The site on this CD80-like immunoglobulin C2-set domain-containing protein posed a mixed chemical problem. A largely hydrophobic helix, dotted with polar side chains, lay beside strands carrying an apolar patch and a run of basic residues, and a 70-residue minibinder had to complement both. All structures and binding outcomes here were computed, and none came from an assay.

Target sequence: MTVFVPAQTMDVKFDTTPNKLNVSCEATGLFPRPKLKLYRLLLKERTPAIVKDASIAISNSRDTYNTSLYKTFEHDELSIPGTTGFECVVEIPGTNYQRRKRVAYYADVTNSEDHQASRNLNFILFVSTALCILHRNI

Starting binder: HLSPKEAARAKALMIFKILKILYKMLVKEIKDVKKSKSLSPNMKEFLLFQMYALIDEVFQIEDATKAKNQ

Co-folded model of the target and the binder:
Amino acid sequence: MTVFVPAQTMDVKFDTTPNKLNVSCEATGLFPRPKLKLYRLLLKERTPAIVKDASIAISNSRDTYNTSLYKTFEHDELSIPGTTGFECVVEIPGTNYQRRKRVAYYADVTNSEDHQASRNLNFILFVSTALCILHRNI
Amino acid sequence: HLSPKEAARAKALMIFKILKILYKMLVKEIKDVKKSKSLSPNMKEFLLFQMYALIDEVFQIEDATKAKNQ
Repeated sequence: MTVFVPAQTMDVKFDTTPNKLNVSCEATGLFPRPKLKLYRLLLKERTPAIVKDASIAISNSRDTYNTSLYKTFEHDELSIPGTTGFECVVEIPGTNYQRRKRVAYYADVTNSEDHQASRNLNFILFVSTALCILHRNI
Repeated sequence: HLSPKEAARAKALMIFKILKILYKMLVKEIKDVKKSKSLSPNMKEFLLFQMYALIDEVFQIEDATKAKNQ
């Protein structure tokens, strides 16, 4: 039996300025001490590219660990090879535990696809919510 | 009443059953998106990216449940 506490929350997001993209990752409530990694998802390649030189923080709160990662990209860095998204991975060394979250970098959906795309997005939201509940109840 | 070990096993079995249902729903939805004639290629890529990420999360929960319950 492997004793660990899986992530209570995990999130990856980005914020765009005119010249830069700021990517952040967060995972909370893990035990024992976790590792956090960021990957770029590439248009033409199946293997994600690990992001180097990201700022990583870890803190202990309420007998569990919180970890976050921050990286700023120039927009030119993301076009060769083309980037389609980002994936954060949190692991607990010494266990088989791994949690991944992805965010798409590509543009927002258009109104011309509202009916089909809306149904697909609602489905995604439903499944994501169910998985969050299951993950919390392991 | 169930023992702690029996309760944990029953909980794990319930999680696996729900994961199997969600997995089947995801596979069906992915097929529907791939076959769609109304979604643009860019929208398909976006939706499939999200749906495959959810499948990966299904496997992550399955693996974590196995590790916790042997």

Initially, the binder's first helix lay along the target helix, from Asn120 to Asn137, while its second contacted both that helix and the strands. Each mutant was built on, and compared with, the running best.

## Mutant 1

Following E29R/F49K/I61V/A64G, predicted binding was sharply reduced, and the starting design was kept. No reliable pose emerged. Binder Phe49 had rested against target Leu41 and Arg102 to Ala104, and binder Glu29 had hydrogen-bonded to target Asn120. Positive charges may have suited neither spot, with target arginines nearby, but no substitution was tested alone.

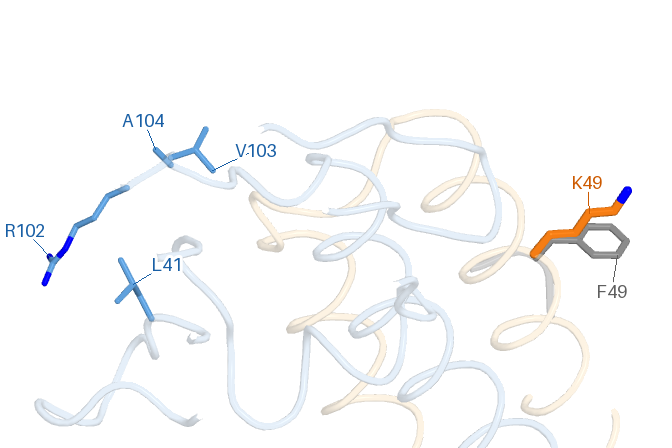
F49K, with the old side chain gray, the new one orange, and target Leu41, Arg102, Val103 and Ala104 blue. In every panel, a dashed line is a polar contact in that particular model; the description keeps to bonds found in a majority of the models.

## Mutant 2

With K34E/L39T/N42D/A64K, the binder was predicted to bind more weakly, so nothing was retained. In a shifted pose, its Thr39 only grazed the target, where leucine had covered Gln116 and Ala117, and its Asp42 lost target Tyr106. A new hydrogen bond from binder Lys64 to target His135 apparently did not compensate.

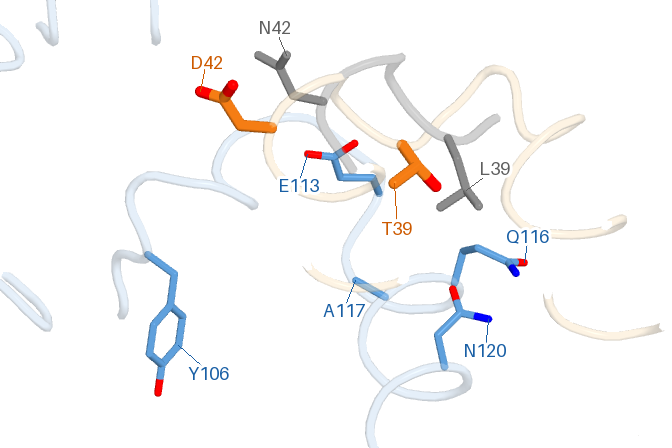
L39T and N42D, with target Tyr106, Glu113, Gln116, Ala117 and Asn120.

## Mutant 3

The computed verdict on I18W/E29V/M51R/A64H was a large loss, and the set was dropped. The binder could not be placed with confidence. Its Met51 had lain against target Asn120 and Ile124, where arginine might have buried a charge, and its Val29 could not supply glutamate's hydrogen bond.

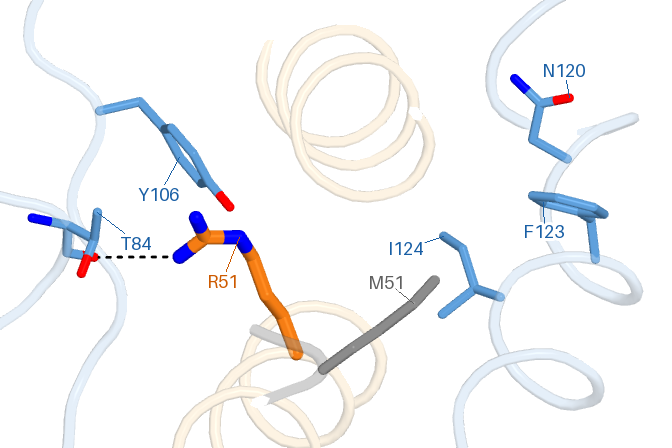
M51R, with target Thr84, Tyr106, Asn120, Phe123 and Ile124.

## Mutant 4

For S38N/Q50R/E57K/A67T, modelling indicated essentially unaltered binding, and the starting design stayed. Reversing the charge at binder position 57 replaced a salt bridge to target Lys101 with packing against Leu131, while binder Asn38 settled against target Gln116. Either the bridge was worth little or the new contacts offset it.

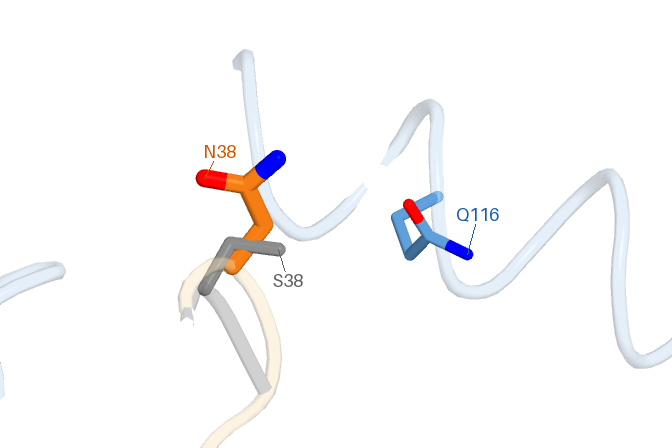
S38N beside target Gln116, with the old binder superposed on the new pose.

## Mutant 5

The D56W/Q60E mutant's predicted grip was about as tight as before, and it was not adopted. Binder Asp56 had paired with target Arg100, and binder Gln60 had hydrogen-bonded to that arginine's backbone; neither replacement held a lasting contact. Relief of repulsion between Asp56 and target Glu87 may have balanced the losses.

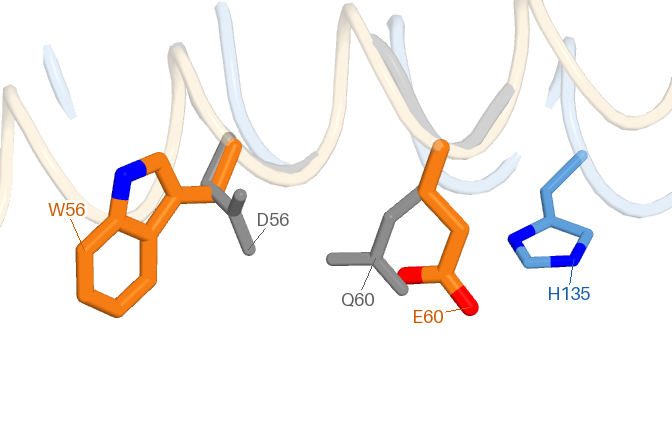
Q60E and D56W, with target His135 and the old binder superposed on the new pose.

## Mutant 6

I61V/A67G performed better in the predictions than the running best, and replaced it. Binder Val61 kept target His135 but gave up Leu131, Leu134 and Ile138, and binder Gly67 lost target Phe4. Elsewhere, binder Ile15, Met43 and Glu45 gained target Ile138, Tyr106 and Thr83, respectively, so the benefit plausibly came from the wider interface resettling.

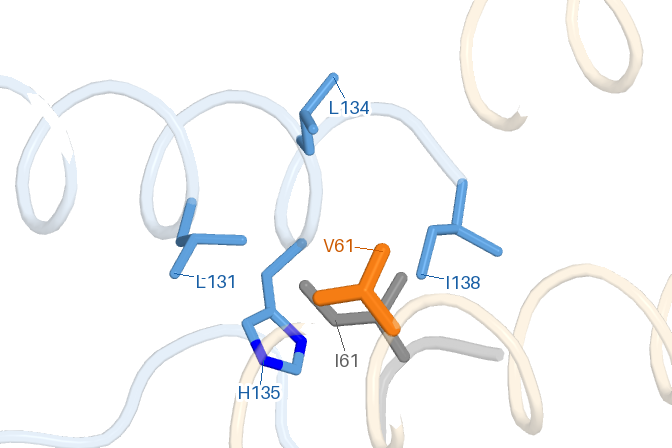
I61V, with target Leu131, Leu134, His135 and Ile138.

## Mutant 7

Following N42S/V61I, modelled binding fell steeply, and mutant 6 stood. Binder Ile61 recovered its original contacts, but binder Ser42 no longer reached target Tyr106, and the binder's Met43 lost that ring too. Serine may have been too short there, although the two substitutions were not separated.

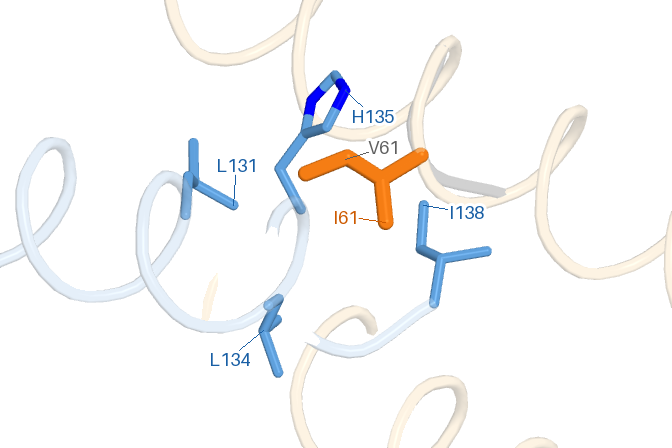
V61I, with target Leu131, Leu134, His135 and Ile138 and the old binder superposed on the new pose.

## Mutant 8

With K11F/M25Q, the binder was expected to bind much more weakly, and both were discarded. On its first helix, Phe11 still touched target Asn137 but could not donate lysine's hydrogen bond to the backbone. Binder Gln25 stayed against target Phe123, probably a poorer partner for that ring than the apolar methionine.

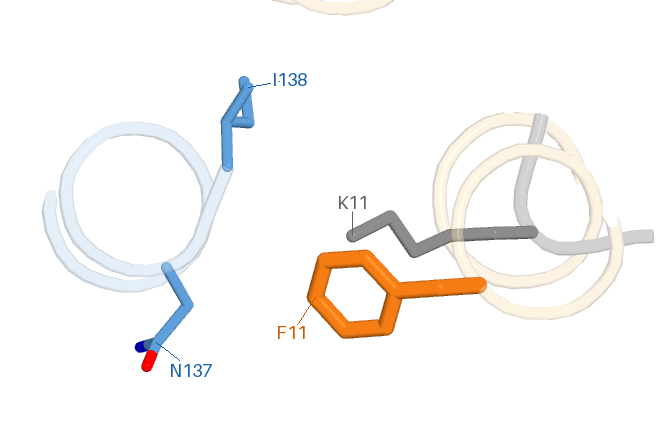
K11F, with target Asn137 and Ile138.

## Mutant 9

The prediction for M43F/L47G was a heavy loss, leaving the running best unchanged. No dependable pose was found. Binder Met43 had contacted target Tyr106 and Ala117, and binder Leu47 target Asn120 and Leu121. Glycine removed the leucine side chain and may have destabilized the second helix, while the rigid phenylalanine may have fitted poorly.

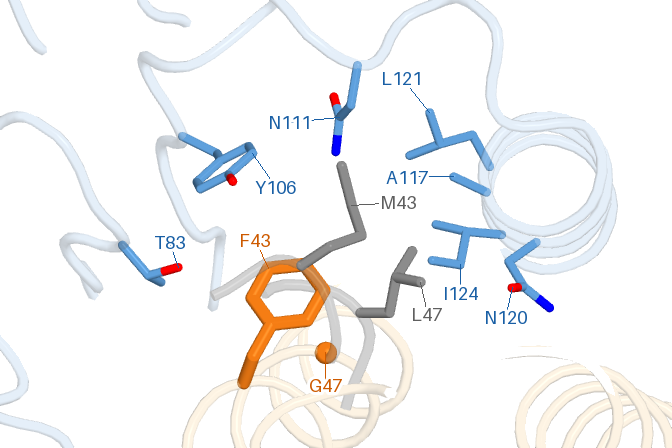
M43F and L47G, superposed on the earlier pose, with target residues including Tyr106, Ala117, Asn120 and Leu121.

## Mutant 10

Modelling of S36D/L39I/L54W/A64V gave severely impaired binding, and none was kept. Binder Trp54 reached target Phe123 but left Ser128, and binder Ile39 merely brushed target Gln116. Although binder Asp36 gained a salt bridge to target Arg119, binder Glu29 lost its hydrogen bond to target Asn120. The bulky indole may have disturbed how the helices met.

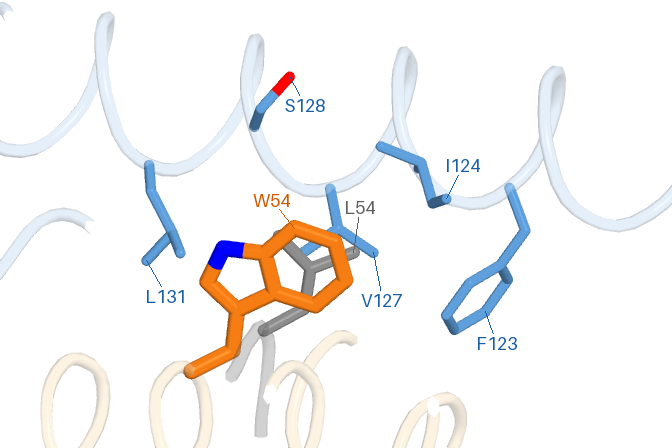
L54W, with target Phe123, Ile124, Val127, Ser128 and Leu131.

## Mutant 11

The computed grip of E29D/S38G was neither appreciably tighter nor looser, so mutant 6 remained. Binder Asp29 preserved the hydrogen bond to target Asn120 and the contact with Phe123, suggesting that a shorter acid sufficed. Binder Gly38 gave up serine's hydrogen bond to target Gln116 at no evident cost.

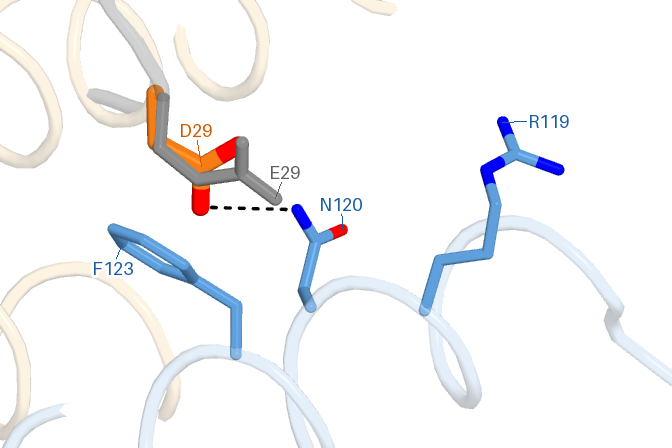
E29D, with target Arg119, Asn120 and Phe123.

## Mutant 12

I15Y/S38A/S40A/M43I was predicted to perform far worse than the running best, and was set aside. Binder Tyr15 added target Leu134 and a hydrogen bond to the Asn137 backbone. However, binder Ile43 and Asn42 lost target Tyr106, and binder Phe46 lost target Leu121. Loosening at the start of the second helix probably outweighed the additions.

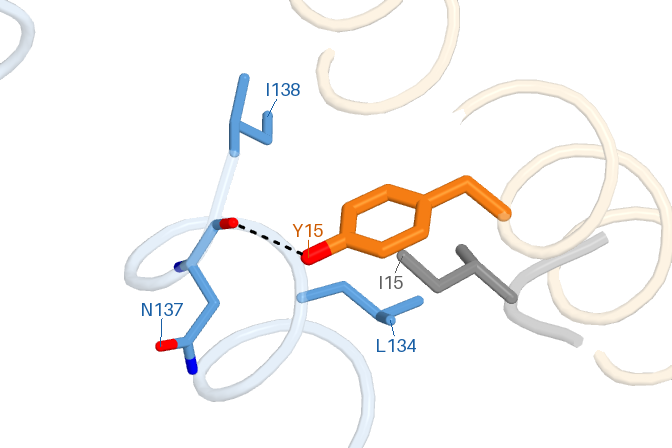
I15Y, with target Leu134, Asn137 and Ile138.

## Mutant 13

Following N42Q/V61I, predicted binding was greatly reduced, and neither was carried forward. As in mutant 7, binder Ile61 regained its contacts while binder positions 42 and 43 lost target Tyr106. Glutamine retained the amide, hinting that asparagine's length mattered, but the accompanying isoleucine again confounded the comparison.

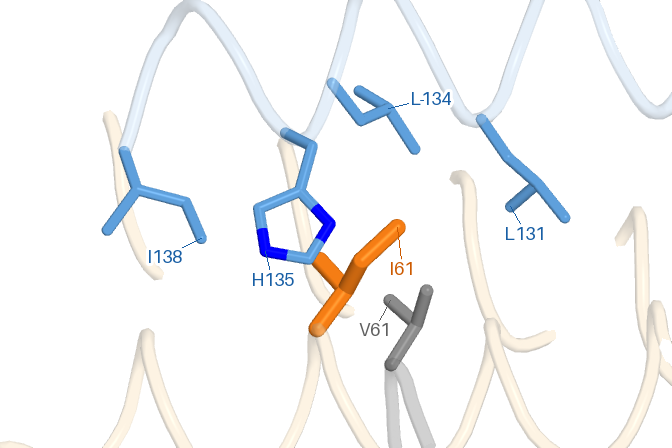
V61I, with target Leu131, Leu134, His135 and Ile138.

## Mutant 14

With L39V/F49L/L54Y/E57Y, the binder bound far more weakly in the model, and the set was rejected. Its placement was too uncertain to assign contacts. Binder Phe49 had covered target Leu41, Leu43, Gly85, Val103 and Ala104. Leucine may have underfilled that patch, while the tyrosines may have crowded target Leu131.

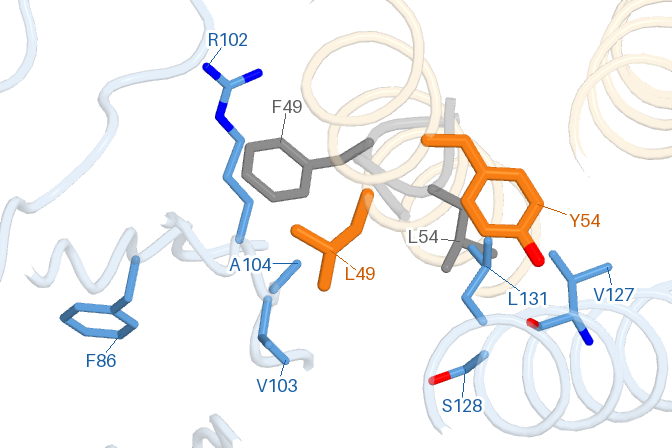
F49L and L54Y, superposed on the earlier pose, with target Phe86, Arg102 to Ala104, Val127, Ser128 and Leu131.

## Mutant 15

The computed verdict on L39H/L54D/V61I/T65V was a gain, making it the running best. Binder His39 kept leucine's packing and added hydrogen bonds to target Asp114 and Asn120. Binder Asp54 lost target Ile124 but hydrogen-bonded to Ser128, which may have paid for placing a carboxylate beside Val127 and Leu131. Binder Val65 settled against target Ile138, which threonine had only skimmed, and binder Ile61 touched target Leu131 and His135. No substitution could claim the credit alone, but isoleucine at 61 was evidently compatible with a gain.

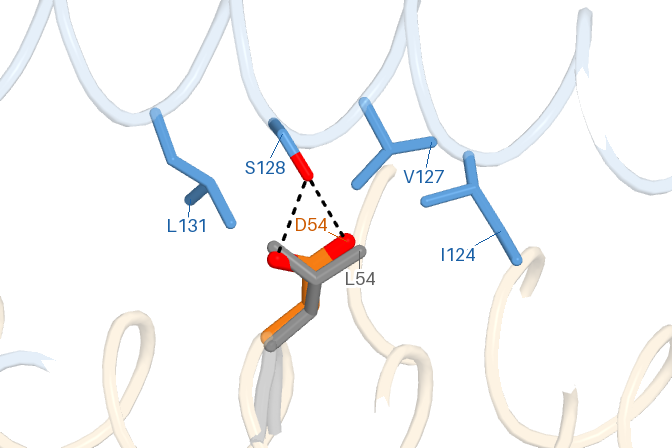
L54D, with target Ile124, Val127, Ser128 and Leu131.

## Mutant 16

For L26M/E29W/F46I/E57Y, the model returned badly impaired binding, and the running best stayed. There was no trustworthy pose. Binder Glu29 had bonded to target Arg119 and Asn120, and binder Glu57 to target His135, interactions that aromatics probably could not reproduce. Isoleucine may also have failed to span target Thr83, Ala104, Tyr106 and Leu121 as binder Phe46 had.

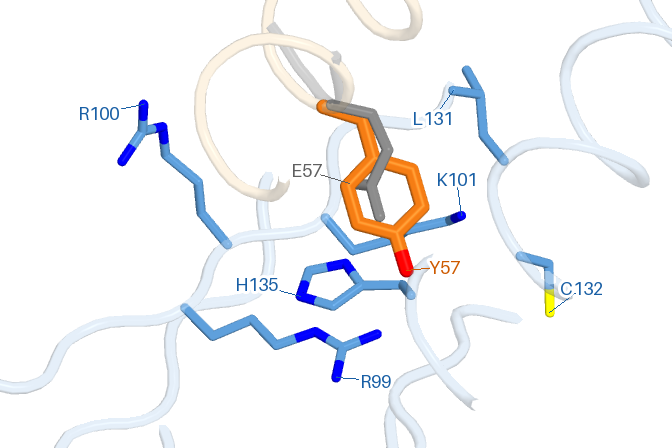
E57Y, superposed on the earlier pose, with target Arg99 to Lys101, Leu131, Cys132 and His135.

## The final design

Mutant 15 was the overall best, with predicted binding far better than at the start. It carried L39H/L54D/T65V/A67G, position 61 having returned to isoleucine.

Final binder: HLSPKEAARAKALMIFKILKILYKMLVKEIKDVKKSKSHSPNMKEFLLFQMYADIDEVFQIEDAVKGKNQ

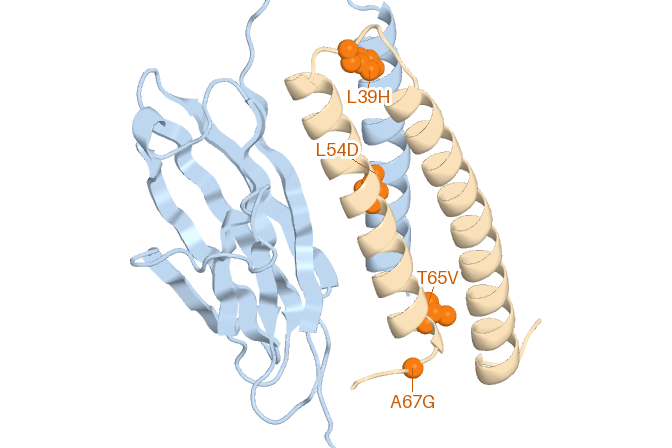
The final complex, with the target pale blue, the binder pale orange and side chains differing from the start as orange spheres.

The predictions favored an apolar binder face, including Ile18, Leu19, Leu22, Met25, Leu26, Leu47 and Met51, along the target helix from Leu121 to Leu134, with aromatic binder Phe46 and Phe49 against the strands. They also favored binder Asn42 and Met43 beside target Tyr106: every mutant replacing either fared worse, though always alongside other substitutions.

The favored polar residues had specific partners: binder Lys11 with the target Asn137 backbone, an acid at binder 29 with target Asn120, binder His39 with target Asp114 and Asn120, and binder Asp54 with target Ser128. Salt bridges to the target's basic strand seemed more dispensable, and binder position 61 accepted valine or isoleucine depending on context.

Judging from combined substitutions, the binder changes to avoid were loss of the acid at 29, positive charge at 49 or 51, glycine at 47, large aromatics at 54, and beta-branched side chains at 39.